Biochemist: The target is a single-stranded DNA-binding protein from a Bacillota bacterium: MNINNITIAGRLTNDPELTFIGDKGTPKATFKLAVNRIGTDKTDFVPVEVFGNQAENCEKYLVKGQVAGVTGSLRIDSWQKDGNWNSRTYVVASSVQFGNKPNGKQEETRDEEPETVPF

The starting antibody Fv, numbered sequentially along each chain, is: VH: QVQLVQSGAEVKKPGASVKVSCKASGYTDKYDEIHWVRQAPGQRPEWMGWIYLNYDKDKYSQKFQDRVNLTRDTSASTVFMELINLRFEDTAIYYCIRLDGPDPWGQGTLVTVSS VL: EIVLTQSPLSLPVTLGQPASISCRSSQDVLDSLDNTWLNWFQQRPGQSPRRLIYKVSNRDSGVPDRFSGSGSGTDFTLRISRVEAEDIGVYYCMQSLEGPLTFGQGTRLEIK

In silico complex, binder last:
């Protein structure tokens, strides 16, 4: 049995960063989501990676403070550096849904940002 | 099968410019970078930048960004590298590279800068 | 910028004997889709480079099986099980995880 599915929503802590990877130069967008723990004032900062056409759309349309919903897989990379184990936990997105923009970002829609973004 | 065919060798004087073409015959996807590198005699290849044939994106090496212009003619399946204000140290073989597929290197274009 | 460091830079070998070339990267060249973008190229005298190995260990089309690649993390190796006269040239590792593409210094393979 192989089950690995993550569904989270939160606000971006930064504008997405777009890079291009591998032999094709596949677009990759990276950002973190601030996901509040229900019933606390604690927040989890979840790194997210998005590939391909969705990555282009994330970089073009998402901004810091904007709400996004992410469905994807949990990934844990582990490596050894100088005899010490290190790890990185993040979500590789299969889909990203764009939510409300932050207050004070309303003027960006006047700069021709689309109201909807295809996935 | 994609094949990269470059324009012929050039001899230029210092201060001139050169424009090297690279025809990418065959089918290519939207995300398919064509890189430009050069190799001076006895040196390792040096990356100059990349451009997509079918997508409006490019990236330049910080070293070359003020002197290199990468362009494309999508209808001719051709990309171009123009290097301006040539110097003696620009003498090199210039290659286009498509990494996604067999035989990724173009045949090379020798550019000789001499007085 | 990802720096690749090859050793040795000069490799004299006897025909029919094995040869190994090391490449160390300054950081991982692994993406989150489990691809490690480390390549090996051969450049015979007077010729364009030819790709031997892509993604650490995959031989490119038409490459003899005496060439093999291995490695993980930041340490990679190209091995020639039996060196032939046609193997004379310079060998480069190269990373294609992201631009700028970076190359090792090259290893000149010569017959003793």
């Amino acid at each position: 049995m192989n089950i690995n599915n993550i569904t989270i929503a939160g606000r971006l802590t930064n504008d997405p960063e777009l890079t291009f990877i591998g032999d094709k130069g596949t677009p990759k967008a990276t950002f973190k989501l601030a996901v509040n723990r229900i019933g606390t004032d604690k927040t989890d900062f979840v790194p997210v990676e998005v590939f391909g056409n969705q990555a282009e759309n994330c970089e073009k349309y998402l901004v810091k403070g904007q709400v996004a919903g992410v469905t994807g897989s949990l990934r844990i990379d582990s490596w050894q550096k100088d005899g010490n184990w290190n790890s990185r936990t993040y979500v590789v997105a299969s889909s990203v849904q764009f939510g409300n923009k932050p207050n004070g970002k309303q003027e960006e829609t006047r700069d021709e940002e689309p109201e909807t973004v295809p996935f | 099968q994609v094949q990269l065919v470059q324009s012929g060798a050039e001899v230029k004087k210092p201060g001139a410019s050169v424009k090297v073409s690279c025809k990418a015959s065959g089918y290519t996807d939207k995300y398919d970078e064509i890189h430009w590198v050069r190799q001076a005699p006895g040196q390792r290849p040096e990356w100059m930048g990349w451009i997509y044939l079918n997508y409006d994106k490019d990236k330049y090496s910080q070293k070359f960004q003020d002197r290199v212009n990468l362009t494309r003619d999508t209808s001719a399946s051709t990309v171009f590298m123009e290097l301006i204000n040539l110097r003696f140290e620009d003498t090199a073989i210039y290659y286009c590279i498509r990494l996604d597929g067999p035989d990724p290197w173009g045949q090379g274009t020798l550019v000789t800068v001499s007085s | 910028e990802i720096v690749l460091t090859q050793s040795p830079l000069s490799l004299p070998v006897t025909l029919g004997q094995p040869a190994s070339i090391s490449c160390r990267s300054s950081q991982d060249v692994l993406d989150s889709l489990d691809n490690t973008w480390l390549n090996w190229f051969q450049q015979r005298p007077g010729q364009s480079p030819r790709r031997l190995i892509y993604k650490v260990s995959n031989r490119d089309s038409g490459v003899p099986d005496r060439f093999s690649g291995s490695g993980s993390g930041t340490d990679f190796t190209l091995r020639i099980s039996r060196v032939e006269a046609e193997d004379i040239g310079v060998y480069y590792c190269m990373q294609s995880l992201e631009g700028p593409l970076t190359f090792g210094q090259g290893t000149r393979l010569e017959i003793k």

Structural biologist: All structures and effects here are computed predictions for the interface, not measurements.

Biochemist: How does VH Y31D bind compared with the starting baseline?

Structural biologist: Far more weakly, by prediction. In CDR-H1, Tyr31 rests against the target's Pro27, Gly52 and Glu56 and hydrogen-bonds to Asn53 and Glu56. The variant has no reliable pose, but aspartate probably sacrifices that packing and repels Glu56.

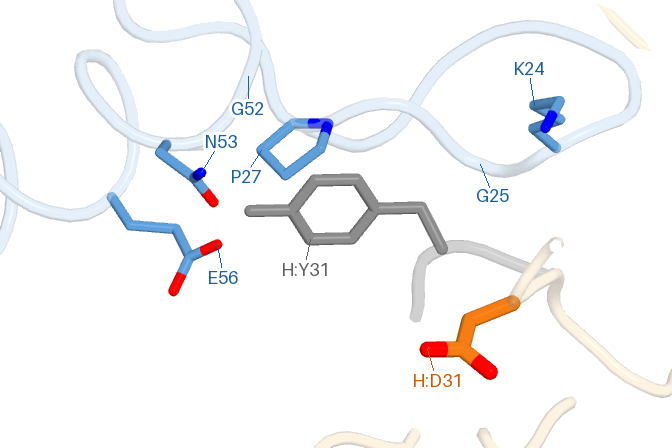
VH Y31D overlaid on the baseline pose, old side chain gray and new orange, with target residues including Pro27, Asn53 and Glu56 in blue. These views use one predicted model apiece and draw its polar contacts as dashes; only those that persist from model to model count as bonds in the text.

Biochemist: Does VH D29Y compromise binding?

Structural biologist: Yes, it is predicted to. Asp29 in CDR-H1 forms a salt bridge with the target's Lys24, which tyrosine cannot do. The variant's placement is uncertain, so the cause is too.

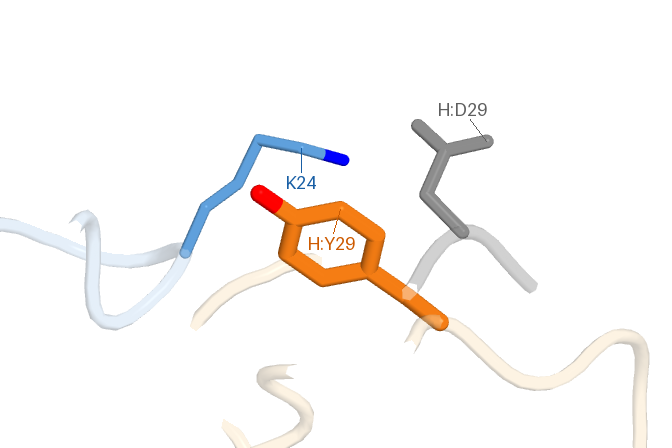
VH D29Y with target Lys24.

Biochemist: Would VH D29W/L99R/D100P lose grip?

Structural biologist: Yes, its predicted grip loosens greatly. In CDR-H3, Leu99 and Asp100 lie against the target's Asp23, and both Asp29 and Asp100 pair with its Lys24. Removing both charges may hurt, but no dependable pose emerges and no single substitution can be blamed.

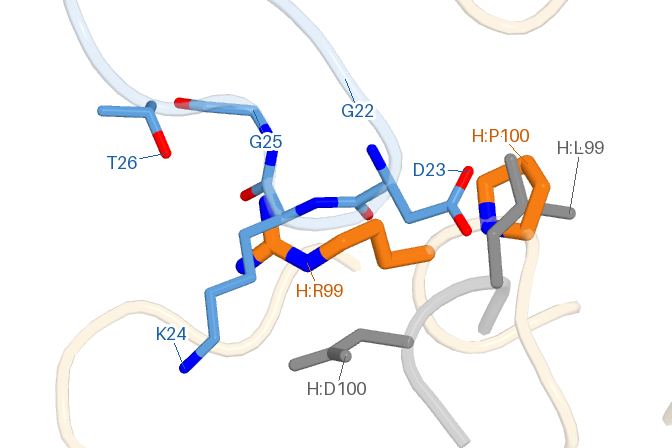
VH L99R/D100P overlaid on the baseline pose, near target Asp23 and Lys24.

Biochemist: How would you classify VH Y31W?

Structural biologist: As affinity-enhancing in the model, so it joins the baseline. Tryptophan packs against the target's Pro27, Gly52 and Asn53, giving up tyrosine's hydrogen bonds. Given the aspartate result, I infer that broad aromatic surface matters most here.

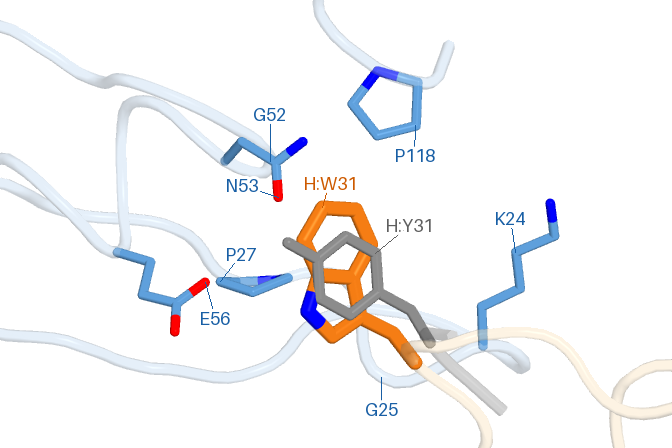
VH Y31W with target Pro27, Gly52, Asn53 and Glu56.

Biochemist: Describe how VH E33N with VL L33F/W37K binds.

Structural biologist: Much more weakly than the baseline, the prediction says. VH Glu33 touches the target's Gly25; in CDR-L1, Leu33 meets its Phe51 and Trp37 covers its Gly22 and Asp23. Lysine would lack that flat ring, though three changes and an unresolved pose leave the cause open.

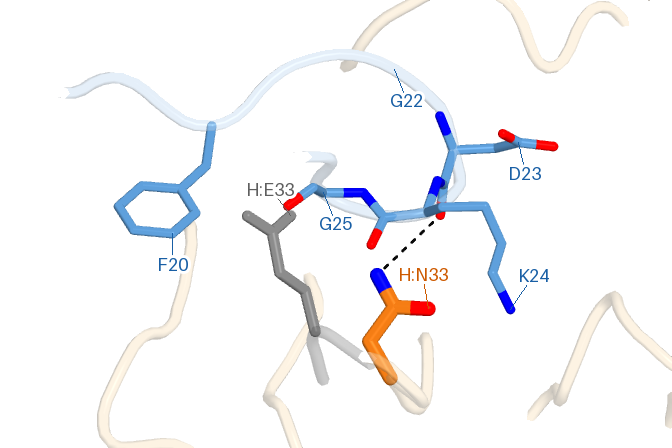
VH E33N near target Phe20 and Gly25.

Biochemist: Is binding compromised by VH D32E/W50Y with VL D31L?

Structural biologist: Yes, severely in the model. VH Asp32 makes a backbone hydrogen bond with the target's Lys24, VH Trp50 contacts its Phe20, and VL Asp31 its Ile21. Even the conservative changes could disturb this fit, but there is no trustworthy pose to show how.

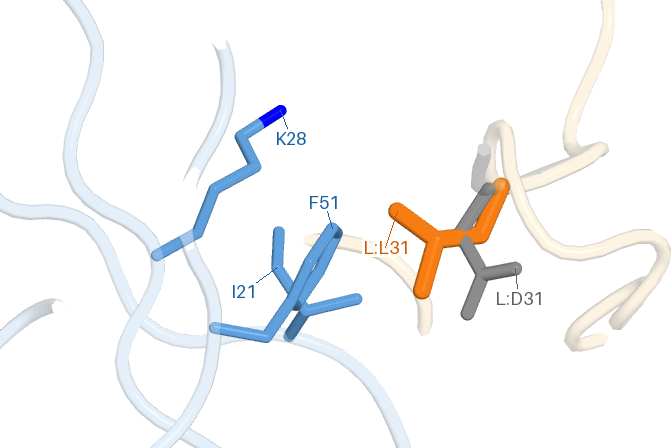
VL D31L overlaid on the baseline pose, near target Ile21, Lys28 and Phe51.

Biochemist: Would VL D31I/S32N/S96I lose its hold?

Structural biologist: Yes, I expect a far looser hold. Beside Asp31, Ser32 hydrogen-bonds to the target's Glu49 and, through backbone, Arg75, while touching Tyr90. Ser96 in CDR-L3 hydrogen-bonds to the target's Asp23. Larger side chains may not suit these polar sites, although the variant cannot be placed with confidence.

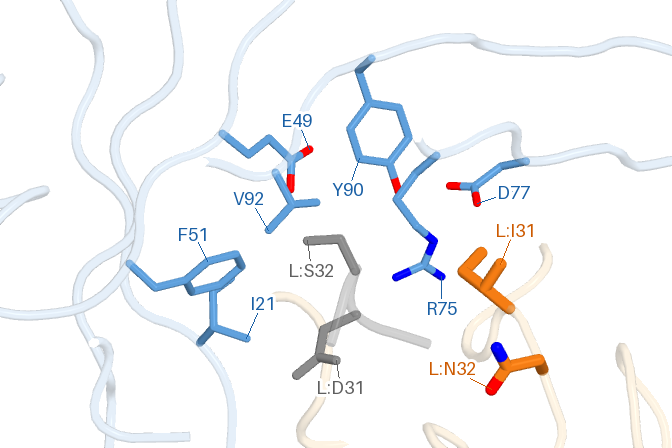
VL D31I/S32N overlaid on the baseline pose, near target Ile21, Glu49, Arg75 and Tyr90.

Biochemist: Classify VH E33L/Y52F with VL P100S.

Structural biologist: Predicted affinity-enhancing, and all three carry forward. VH Leu33 still touches the target's Gly25, and VH Phe52 keeps its packing on Phe20 and Gly25 while losing a hydrogen bond. Less polar side chains plausibly suit this patch. VL position 100 has no persistent contact either way, but neighbouring VL Glu98 gains a salt bridge to target Lys28 and VL Gly99 a backbone bond to Phe20. VL Arg51 loses its pairing with target Asp23. The credit cannot be divided.

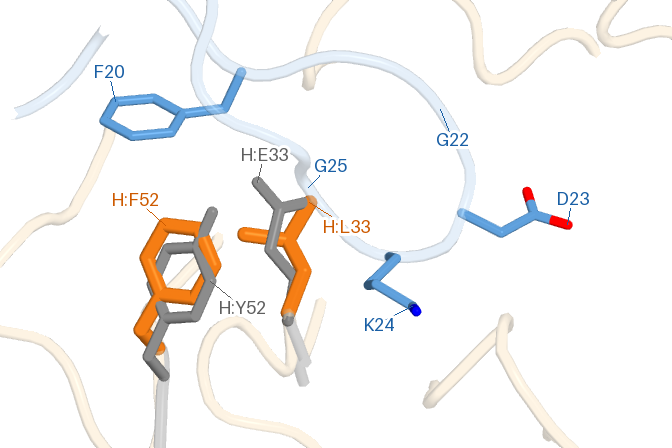
VH E33L/Y52F with target Phe20 and Gly25.

Biochemist: How does VL D31N/L97N/G99R compare with the baseline?

Structural biologist: Its predicted binding is far weaker. Position 31 leaves the target's Ile21, and positions 97 and 99 lose backbone hydrogen bonds to its Gly22 and Phe20. Arg99 reaches the target's Glu17 and Thr19, but the new contacts apparently cannot make up for the losses.

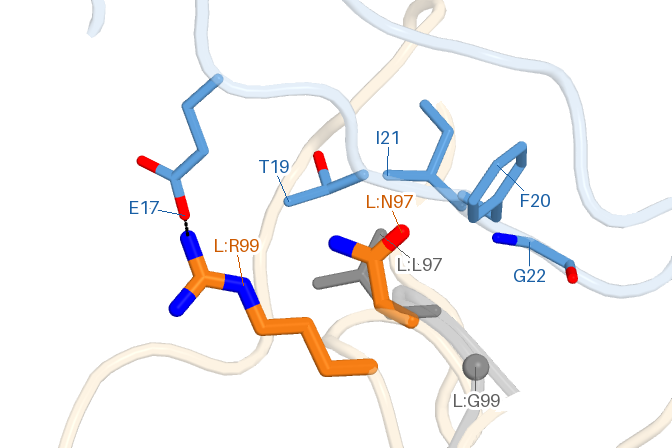
VL L97N/G99R near target Glu17, Thr19, Phe20 and Gly22.

Biochemist: Does VH F52L compromise binding?

Structural biologist: Yes, according to the model. This CDR-H2 phenylalanine spans the target's Phe20 and Gly25, whereas leucine reaches only Phe20. VH Asp100 also slips off target Asp23. The ring seems necessary to cover both sites.

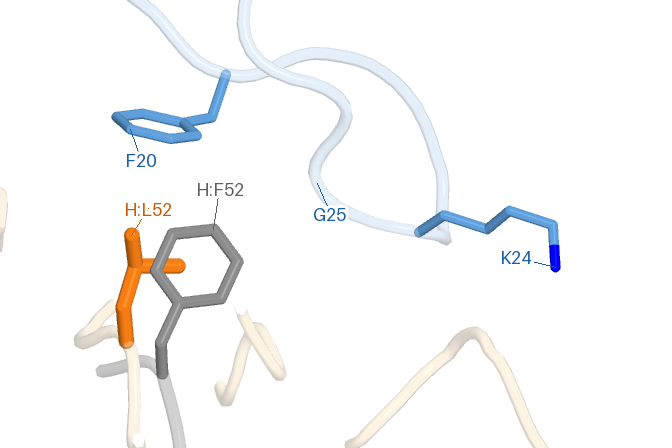
VH F52L with target Phe20, Lys24 and Gly25.

Biochemist: If VH K57L were made, would it lose grip?

Structural biologist: Yes, the computed grip loosens. Both side chains touch the target's Phe20 from CDR-H2. However, VH Tyr55 loses Phe20, and VH Trp31 trades packing on target Gly52 and Asn53 for a hydrogen bond to Asn53. The cost may be indirect.

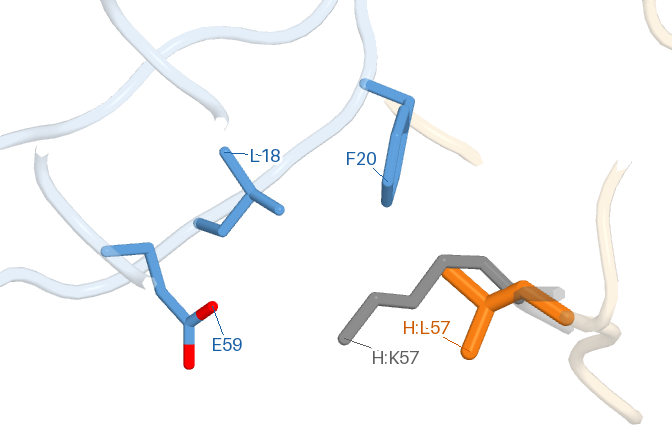
VH K57L with target Leu18, Phe20 and Glu59.

Biochemist: Which class does VH T28S fall into?

Structural biologist: Affinity-enhancing, by prediction, and it enters the baseline. Neither residue holds a steady target contact from this CDR-H1 position. VH Lys57 gains a salt bridge to target Glu59, while the VH Asp29 and VL Glu98 salt bridges and the VL Gly99 backbone bond disappear. These contacts don't readily explain the gain.

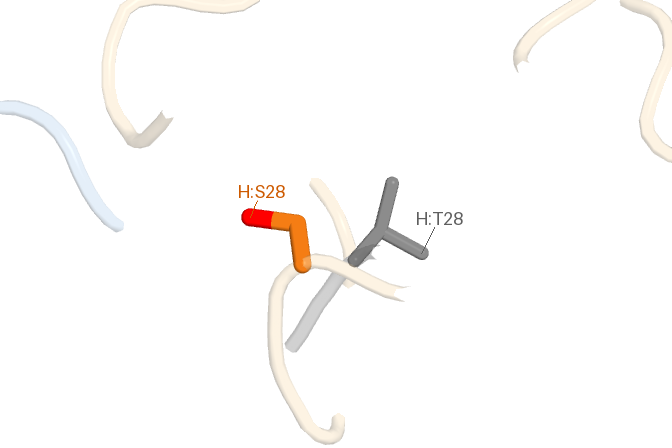
VH T28S, with no target residue close enough to draw.

Biochemist: Describe VH K57L on this baseline.

Structural biologist: It is predicted to bind far more weakly. Leucine keeps the target's Phe20 but forfeits the Glu59 salt bridge, which may explain the larger penalty. VH Trp31 again loses packing on target Gly52 and Asn53, and VH Asp29 regaining target Lys24 brings no rescue.

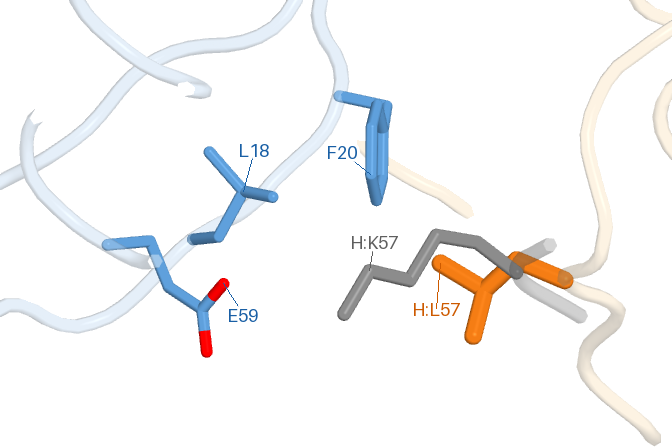
VH K57L on the updated baseline, with target Leu18, Phe20 and Glu59.

Biochemist: Does VH Y55L with VL L97V/E98W compromise binding?

Structural biologist: Yes, predicted binding falls. VH Leu55 keeps the target's Phe20 but loses Glu56. VL Val97 preserves the backbone bond to target Gly22, while VL Trp98 retains Ile21 but drops glutamate's hydrogen bond to Thr19. VH Lys30 also loses its salt bridge to target Glu56. Together, the changes seem to cost useful polar contacts.

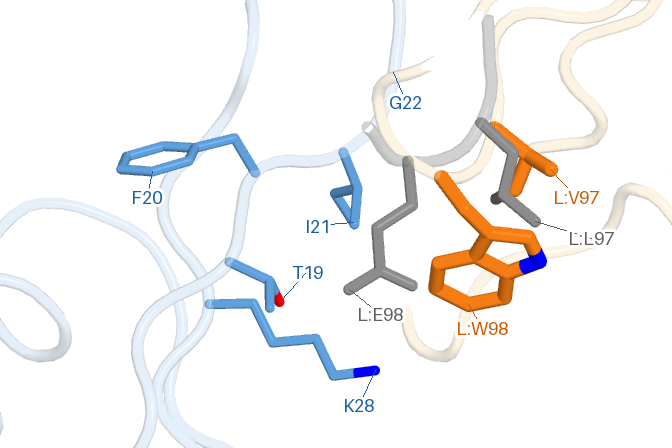
VL L97V/E98W near target Thr19, Ile21 and Gly22.

Biochemist: Which design is best overall?

Structural biologist: VH T28S/Y31W/E33L/Y52F with VL P100S, predicted to bind far better than the start, with a confidently modelled interface: VH: QVQLVQSGAEVKKPGASVKVSCKASGYSDKWDLIHWVRQAPGQRPEWMGWIFLNYDKDKYSQKFQDRVNLTRDTSASTVFMELINLRFEDTAIYYCIRLDGPDPWGQGTLVTVSS VL: EIVLTQSPLSLPVTLGQPASISCRSSQDVLDSLDNTWLNWFQQRPGQSPRRLIYKVSNRDSGVPDRFSGSGSGTDFTLRISRVEAEDIGVYYCMQSLEGSLTFGQGTRLEIK

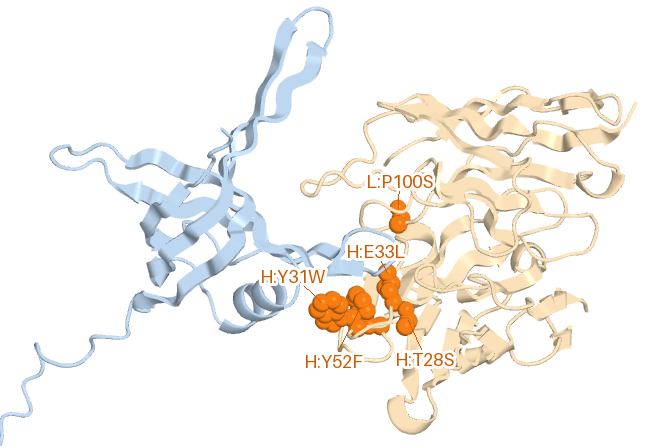
The final complex, target pale blue and binder pale orange, with changed side chains as orange spheres.

Biochemist: What does this target want from a binder?

Structural biologist: The predictions favor aromatic cover: VH Trp31 over the target's Pro27, Gly52 and Asn53, and VH Trp50, Phe52 and Tyr55 around its Phe20, with VH Leu33 beside its Gly25. They favor lysines at VH 30 and 57, facing the target's helical Glu56 and Glu59. The target's loop from Gly22 to Lys24 is held by VL Trp37, VH Asp100 and the backbone of VL 96 and 97, while VL Ser32, Asp34 and Glu98 supply polar partners for its strands. Many of these positions change only in groups or not at all, so their individual roles are less certain.

Avoid aspartate at VH 31, tyrosine at VH 29 and leucine at VH 52 or 57, and be wary of changing several contacting VL residues at once.